Editing a minibinder against the ribonuclease VapC

The surface this binder covers on VapC, an archaeal ribonuclease, runs from a helical patch crowded with charges, across several loops, to a pair of strands. Every structure and binding effect here is predicted by computation, and none is measured.

The target: MEDVGTVGAACVDTDIITDYLRGREPGKSAYAGWREKAEVFITSITAFELLLGANLSLKREERIIEVESLLDQHNILAFARDSAREAAEKGAELRVKGAMVDIRDLLNASICLSKGIPILTKNKAHYERIKELIVLTPNQSPLTTKS

The starting binder, 68 residues long: MVEKIEKTLEKDPLKAAEQFIAFAKEYKANGGDPDVRSKEIRKLNRKVMKALIYRGGSPELQREIAHV

In silico complex, binder last:
Amino acid sequence: MEDVGTVGAACVDTDIITDYLRGREPGKSAYAGWREKAEVFITSITAFELLLGANLSLKREERIIEVESLLDQHNILAFARDSAREAAEKGAELRVKGAMVDIRDLLNASICLSKGIPILTKNKAHYERIKELIVLTPNQSPLTTKS
Amino acid sequence: MVEKIEKTLEKDPLKAAEQFIAFAKEYKANGGDPDVRSKEIRKLNRKVMKALIYRGGSPELQREIAHV
Repeated sequence: MEDVGTVGAACVDTDIITDYLRGREPGKSAYAGWREKAEVFITSITAFELLLGANLSLKREERIIEVESLLDQHNILAFARDSAREAAEKGAELRVKGAMVDIRDLLNASICLSKGIPILTKNKAHYERIKELIVLTPNQSPLTTKS
Repeated sequence: MVEKIEKTLEKDPLKAAEQFIAFAKEYKANGGDPDVRSKEIRKLNRKVMKALIYRGGSPELQREIAHV
């Protein structure tokens, strides 16, 4: 139930990538370990957040190069018609219950849901209200459970 | 099709995943847009992936499903 088996594909959330780019734990080790053992995807929402942060940096040019280099290493999952449908469905469910979440988290989750892949994040609480989404945290590894 | 794969999924996640991948490749080969799929197909995708993650394993099939 709570033990994942083997995970071969995962989306990595902004907070994990930011940790890695700044040399901070737990995201640094989590990102490195996950990309070694599984296919890492990045959503277009996360790409936007990383590039926005780079554009706001005092070291703008250096940070943009750094982010673009990382993005080039992964397939970027677009927010598209399927994920828009998913976002609308999940958003409506949450709004009816008075449990709406941040729009960026909803869009991120919906991209992952539309492809059926889990999301790796430090902020499990941000995603736990979104049904059917598999949320992984840095304490987990692609091969932590029995094969 | 969906019903067939769901029935297979109950007994054999690896076989169900292979069936889903074949279905998705045929859909694309016939001009289908992988970003415009019915709710039932999106739910099946998630069911198959979840079954691989928790029951069947096979990181290779999981990667294939992530690309369809």

Each variant is made from the working design, the best so far, and compared with it. Edited residues always belong to the binder.

We begin with serine in place of Arg37, phenylalanine in place of Arg42 and lysine in place of Arg46. The arginines form salt bridges with the target: Arg37 with Asp82, Arg42 with Glu86 and Glu89, and Arg46 with Glu86 and Glu132. Can this variant out-bind the working design? No, it is predicted to fall far short. Of those bridges, only the one from position 46 to Glu86 survives. Removing so much charge pairing probably hurts, though no single edit can be blamed.

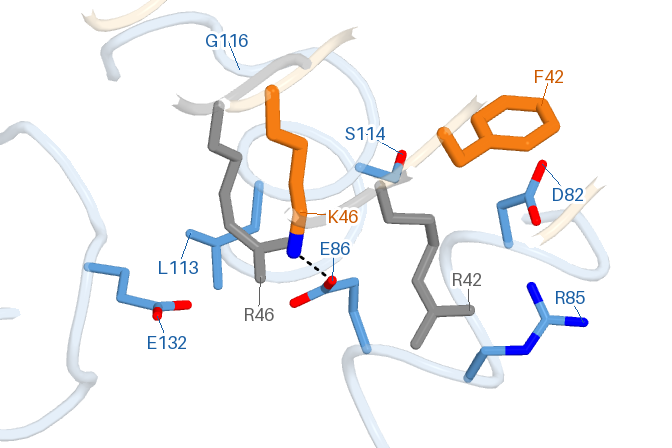
Lysine at 46 and phenylalanine at 42 near the target's Asp82, Glu86 and Glu132, with old side chains gray, new ones orange and target residues blue. In every panel, a dashed line is a polar contact in that particular model; some don't hold up in repeat predictions, and the text doesn't count them.

Now take glutamate in place of Asp35, isoleucine in place of Leu52 and isoleucine in place of Gln62. On the target, loop residue Asp35 pairs its backbone with Asp82, Leu52 grazes Thr6, and Gln62 hydrogen-bonds to the backbone of Thr6 and Gly8. Gain, loss or wash? A predicted loss. Ile62 packs against the target's Gly8, Ala9, Glu39 and Phe41, but the binder shifts and its Arg37 lets go of Asp82. Greasy packing may be a poor trade for backbone hydrogen bonds.

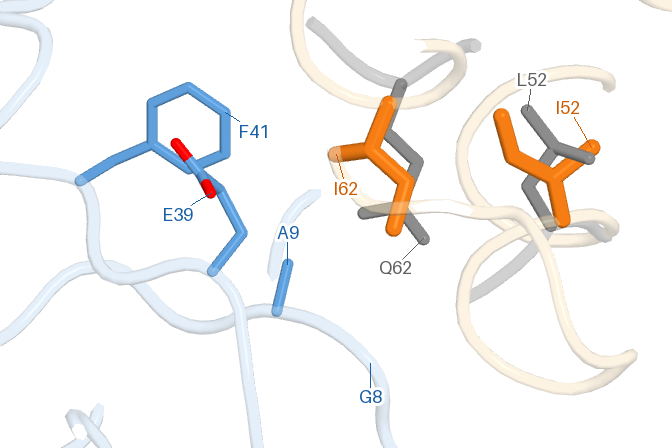
Isoleucines at 62 and 52 with the target's Gly8, Ala9, Glu39 and Phe41, the old binder laid onto the new pose.

Consider isoleucine in place of Arg42, in the third helix, which bridges the target's Glu86 and Glu89 but also lies near its positive Arg85. True or false: this variant would outperform the working design. False, the predictions tie. Ile42 rests on the target's Asp82 and Ser114, while the binder's Lys39 picks up a bridge to Glu89. That substitute, and relief from repulsion, may offset the lost bridges.

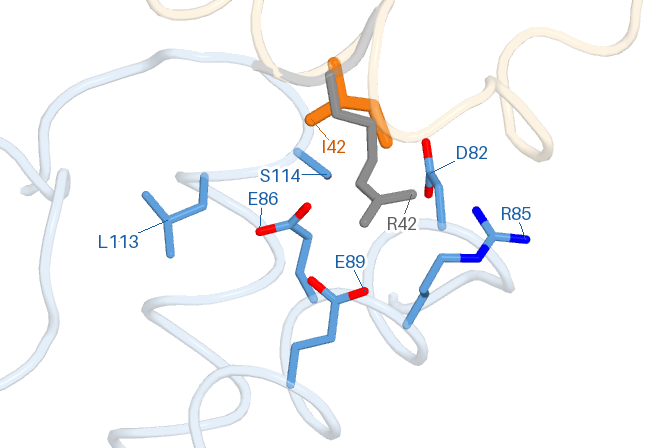
Isoleucine at 42 among the target's Asp82, Arg85, Glu86, Glu89 and Ser114.

Try glutamate in place of Asn45 and asparagine in place of Arg46. Asn45 hydrogen-bonds to the backbone of the target's Lys115, and Arg46 to that of Leu113, besides making its salt bridges. Is this an improvement? No, it is a large predicted step backward. The model cannot place the binder with confidence, so there are no new contacts to read. Losing a positive charge and adding a negative one near the target's glutamates is a plausible cause.

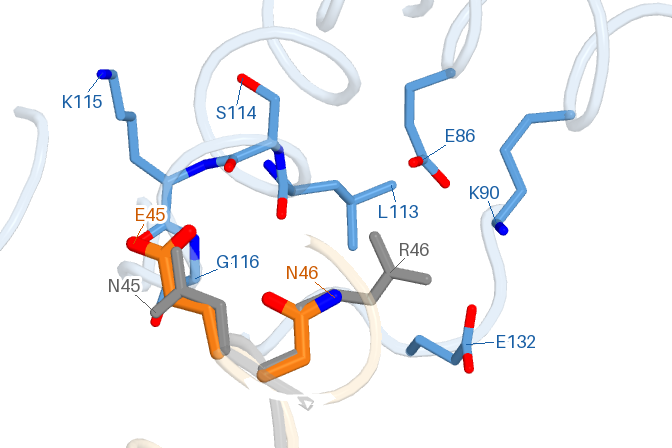
Asparagine at 46 and glutamate at 45 near the target's Glu86, Lys115 and Glu132, the variant laid onto the earlier design's pose.

Put methionine in place of Pro34, a loop residue that only brushes the target's Asp82. Which binds more tightly, variant or working design? Neither; they look equivalent in the prediction. Methionine brushes Asp82 just as lightly, so its longer side chain apparently finds nothing to grip.

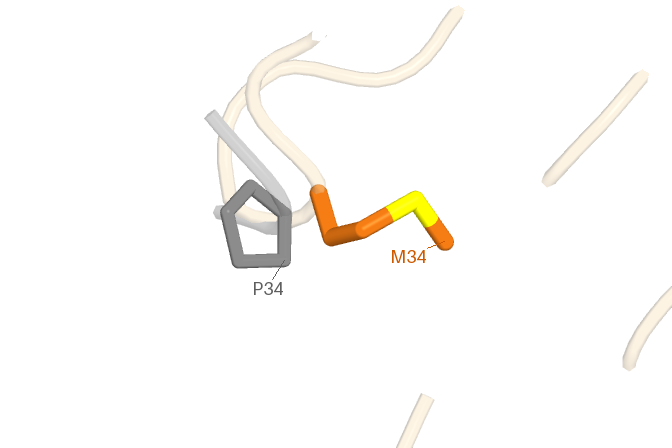
Methionine at 34, with no target residue close enough to be drawn.

Next comes glutamine in place of Pro59, which sits in the fourth helix against the target's Thr6. Does this variant retain less affinity? No, it is predicted to hold more, and it becomes the working design. Gln59 lies against the target's Thr6, Val7, Gly8 and Leu143 and hydrogen-bonds to the backbone of Val7 and Lys37. Loops leave backbone groups exposed, and an amide that both donates and accepts hydrogen bonds probably suits them better than proline's ring.

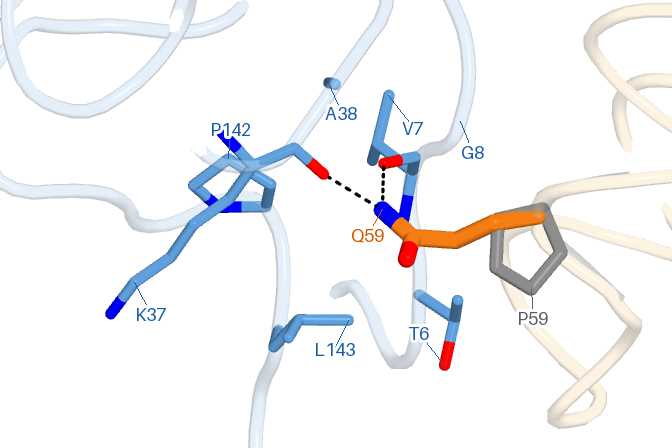
Glutamine at 59 beside the target's Thr6, Val7, Gly8, Lys37 and Leu143.

Take arginine in place of Lys43, isoleucine in place of Leu52 and asparagine in place of Arg63. Lys43 bridges the target's Glu132, Leu52 hardly reaches Thr6, and Arg63 leans on Glu39. Can this variant out-bind the working design? No, it falls far short in the prediction, with no reliable placement on the target. The edits cannot be separated, and there are no contacts to explain the result.

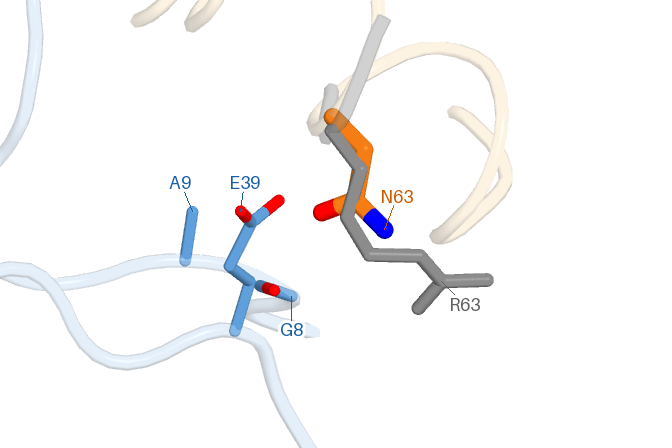
Asparagine at 63 near the target's Gly8, Ala9 and Glu39.

Now put isoleucine in place of Thr8 and aspartate in place of Val36. Thr8, in the first helix, has no steady contact, while loop residue Val36 rests on the target's Arg81. A quick check: gain, loss or wash? A predicted gain, and both edits are carried forward. Asp36 stays against Arg81 and adds a salt bridge to the target's Arg85, while Ile8 remains off the interface. An acid facing arginines is the likelier explanation, though neither edit is tested alone.

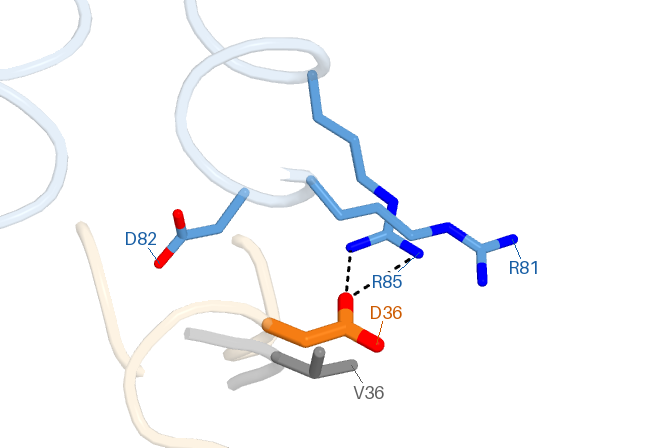
Aspartate at 36 with the target's Arg81, Asp82 and Arg85.

Consider asparagine in place of Asp35 and asparagine in place of His67. Asp35 now bridges the target's Lys115, while sitting near the like charge of Asp82. His67 hydrogen-bonds to the target's Glu39 and packs against Phe41. True or false: the variant would bind better. False, it is predicted to underperform badly. The binder shifts, Asn35 makes just a backbone bond to the target's Arg85, and Asn67 only grazes Asn75. Losing the histidine ring may unseat the binder's end from the strands.

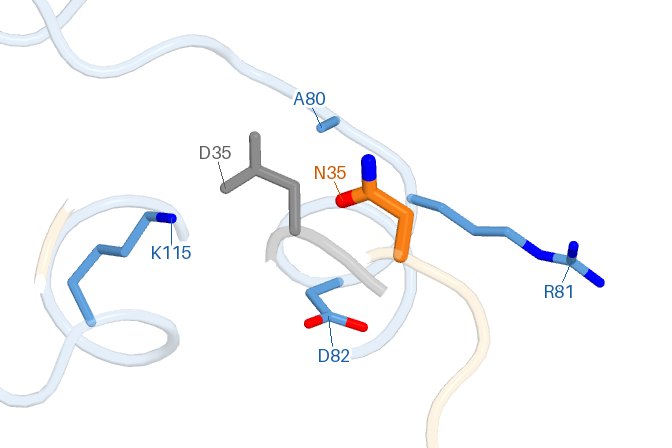
Asparagine at 35 near the target's Ala80, Arg81, Asp82 and Lys115.

Try glutamine in place of Arg46, which bridges the target's Glu86 and Glu132, and serine in place of His67, which holds its Glu39 and Phe41. Is this an improvement? No, the prediction is a long step backward. Gln46 hydrogen-bonds to Glu86 but misses Glu132, Ser67 has no lasting partner, and the binder shifts again. Two separate footholds weaken at once, which probably accounts for the size of the drop.

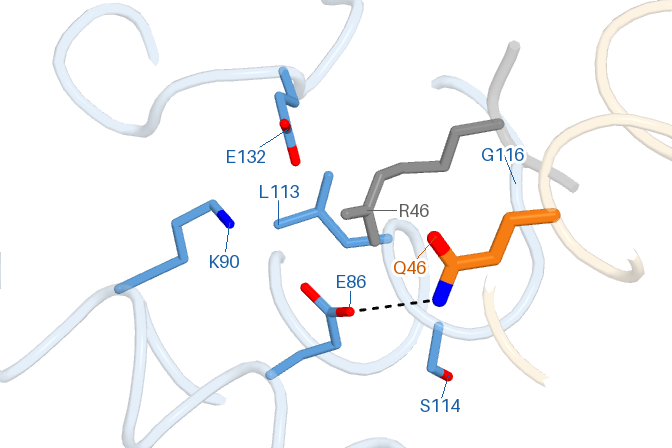
Glutamine at 46 among the target's Glu86, Leu113, Ser114 and Glu132.

In the loop, put tyrosine in place of Pro34, glutamate in place of Asp35 and glutamate in place of Asp36. Pro34's backbone and Asp35 now engage the target's Lys115, and Asp36 bridges Arg85. Which binds more tightly, variant or working design? The working design, by prediction. Tyr34 and Glu36 find no steady partners, and Glu35 merely skims Arg85. Both acids keep their charge, so side-chain length or loop shape may matter too.

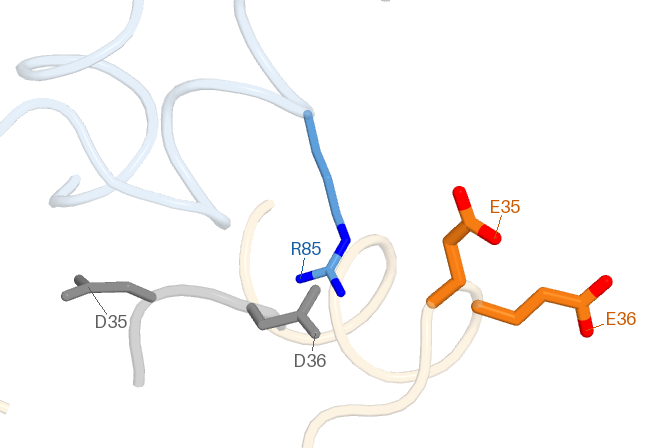
Glutamates at 35 and 36 near the target's Arg85, the old binder laid onto the new pose.

Take glutamine in place of Arg42, which bridges the target's Glu86 and Glu89 and packs against Asp82 and Ser114. Does the variant retain less affinity? No, it is predicted to retain about the same, so the arginine stays. Gln42 keeps the packing, and the binder's Lys39 again takes up Glu89. As with isoleucine, the charge here seems dispensable.

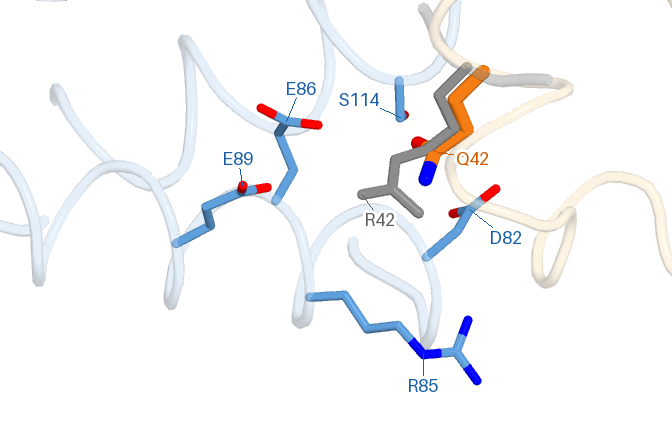
Glutamine at 42 beside the target's Asp82, Glu86, Glu89 and Ser114.

Now try tyrosine in place of Asp36, phenylalanine in place of Lys39 and histidine in place of Ile53. On the target, Asp36 bridges Arg85, Lys39 lies against Glu89, and Ile53 packs on Val7 and Pro118 while pairing its backbone with Thr6. Can this variant out-bind the working design? No, it is predicted to fall far short, and no dependable binding position emerges. Aromatic rings may suit the charged patch poorly, and polar histidine the greasy one, but that is conjecture.

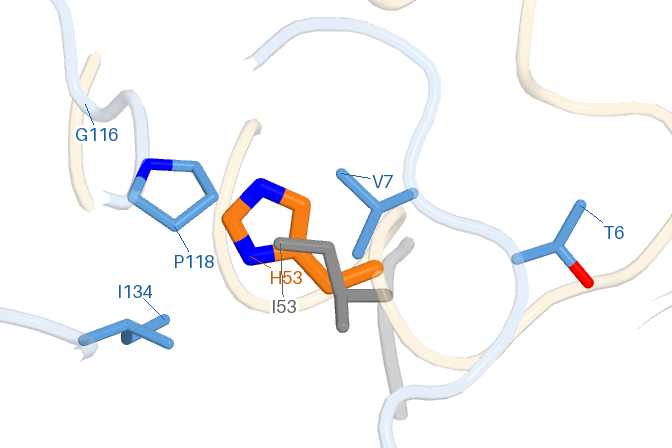
Histidine at 53 near the target's Thr6, Val7, Pro118 and Ile134.

Consider tyrosine in place of Lys39, histidine in place of Asn45 and isoleucine in place of Ala66. On the target, Lys39 touches Glu89, Asn45 bonds to the Lys115 backbone, and Ala66 nestles against Phe41 and Ile117. Gain, loss or wash? A heavy predicted loss. Tyr39 and Ile66 keep the old partners, but His45 loses the hydrogen bond, and the binder's loop gives up contacts with the target's Ala80, Asp82 and Lys115. Added bulk may be prying the loop away.

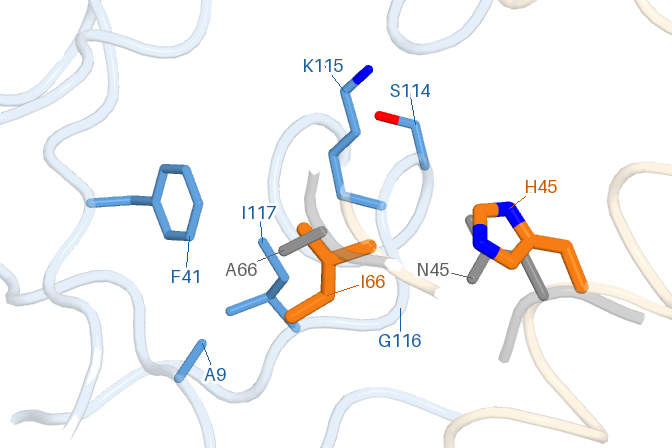
Isoleucine at 66 and histidine at 45 with the target's Phe41, Lys115 and Ile117.

Put glutamine in place of Lys39, which touches the target's Glu89, and glutamate in place of Gln59, which bonds to the backbone of its Val7 and Lys37. True or false: the variant would outperform the working design. False, it is expected to bind less well. Gln39 gains a hydrogen bond to Glu89, but Glu59 loses both backbone bonds. A carboxylate cannot donate hydrogen bonds as an amide does, which makes position 59 the likelier cause.

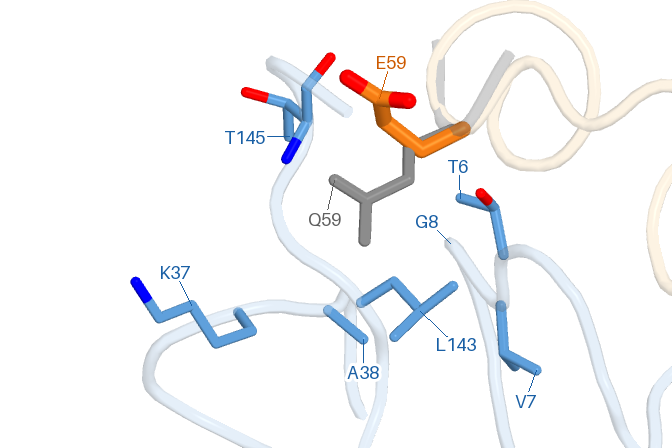
Glutamate at 59 beside the target's Thr6, Val7, Gly8 and Lys37.

Take histidine in place of Arg42, the partner of the target's Glu86 and Glu89. Is it an improvement? No, it is a predicted step backward. His42 hydrogen-bonds to the target's Asp82, but the binder's Pro34 and Asn45 release Lys115, and its Lys43 releases Glu132. Since isoleucine and glutamine are tolerated, the ring's shape is a better suspect than the missing charge.

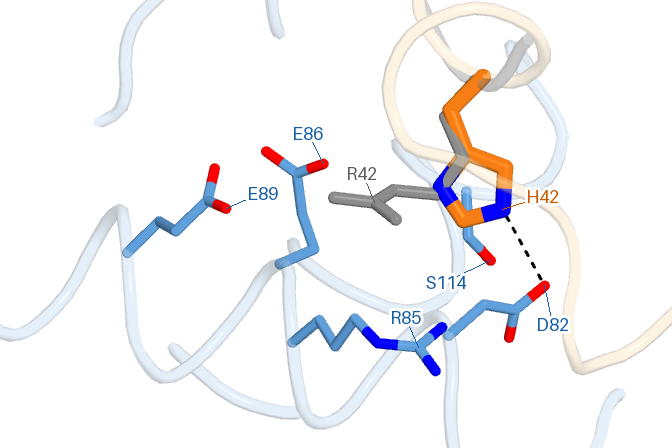
Histidine at 42 among the target's Asp82, Arg85, Glu86 and Ser114.

Try serine in place of Arg46, which bridges the target's Glu86 and Glu132 and both packs against Leu113 and bonds to its backbone. Which binds more tightly, variant or working design? The prediction favors the working design. Ser46 keeps the backbone bond but loses the bridges and packing. This lone edit suggests that arginine's reach and charge matter here, in contrast to position 42.

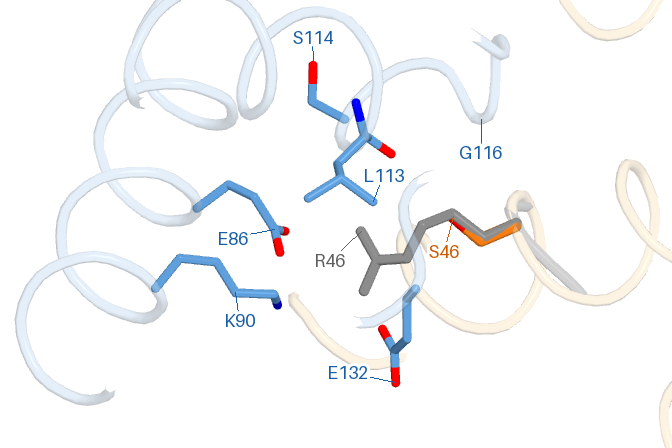
Serine at 46 near the target's Glu86, Leu113 and Glu132.

Now put glutamate in place of Gln19, asparagine in place of Asp35 and threonine in place of Asn45. Gln19, in the second helix, has no steady contact; Asp35 bridges the target's Lys115 while close to Asp82; and Asn45 bonds to the Lys115 backbone. Does this variant retain less affinity? No, it is predicted to hold more, and all three edits enter the working design. Glu19 stays off the interface, and Thr45 touches the target only lightly. Asn35 keeps the backbone pairing with Asp82 and hydrogen-bonds to Lys115. Removing the repulsion from Asp82 may help, though the credit cannot be divided. The result also points to His67 as the costlier loss when Asn35 appeared earlier.

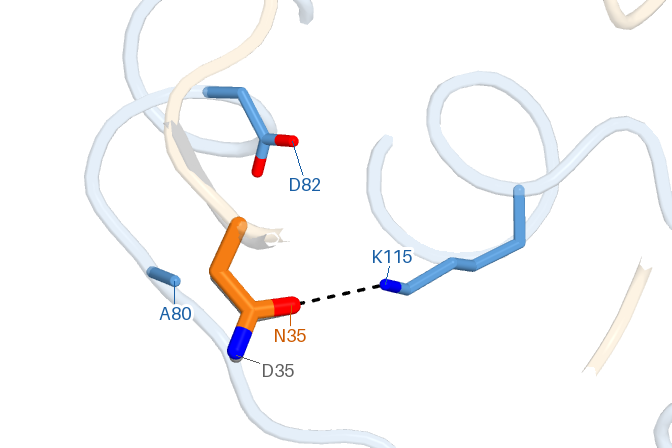
Asparagine at 35 with the target's Ala80, Asp82 and Lys115.

Consider histidine in place of Arg46, which spans the target's Glu86 and Glu132, and glutamate in place of Gln62, which bonds to the backbone of its Thr6 and Gly8. Can this variant out-bind the working design? No, it is predicted to fall far short. His46 touches the target's Glu132 and Ile134 but forms no salt bridge, and Glu62 keeps only the bond to Gly8. Both losses probably contribute.

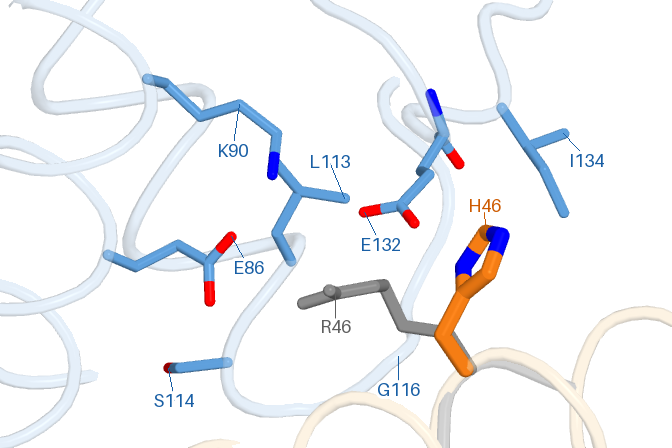
Histidine at 46 near the target's Glu86, Glu132 and Ile134.

The best design overall carries Ile8, Glu19, Asn35, Asp36, Thr45 and Gln59. It is predicted to bind far better than the start, with a confidently modelled interface.

Its sequence: MVEKIEKILEKDPLKAAEEFIAFAKEYKANGGDPNDRSKEIRKLTRKVMKALIYRGGSQELQREIAHV

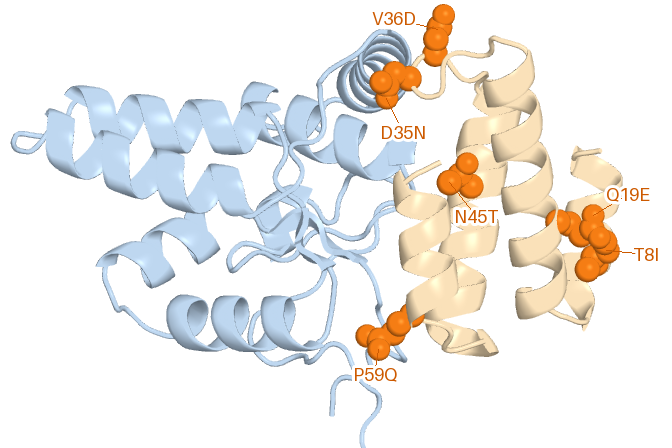
The whole final complex, target pale blue and binder pale orange, with side chains that differ from the start as orange spheres.

So what does this target want? At the charged patch, the predictions favor arginine at binder position 46, reaching the target's Glu86 and Glu132; every variant that replaces it fares worse. Position 42 accepts arginine, glutamine or isoleucine. In the loop, they favor a neutral amide at 35, beside the target's Asp82 and Lys115, and a short acid at 36, facing Arg81 and Arg85, though both arrive alongside other edits.

Along the target's loop from Thr6 to Gly8, the predictions favor glutamines that bond to the backbone, most clearly at binder position 59 and probably at 62. They also support keeping Ile53 against the target's Val7 and Pro118, a small Ala66 against Phe41 and Ile117, and His67 against Glu39 and Phe41, although those positions change only in combination. They argue against shortening Arg46, putting a ring at 42, turning either glutamine into an acid, and lengthening or bulking up the loop's side chains at 35 and 36.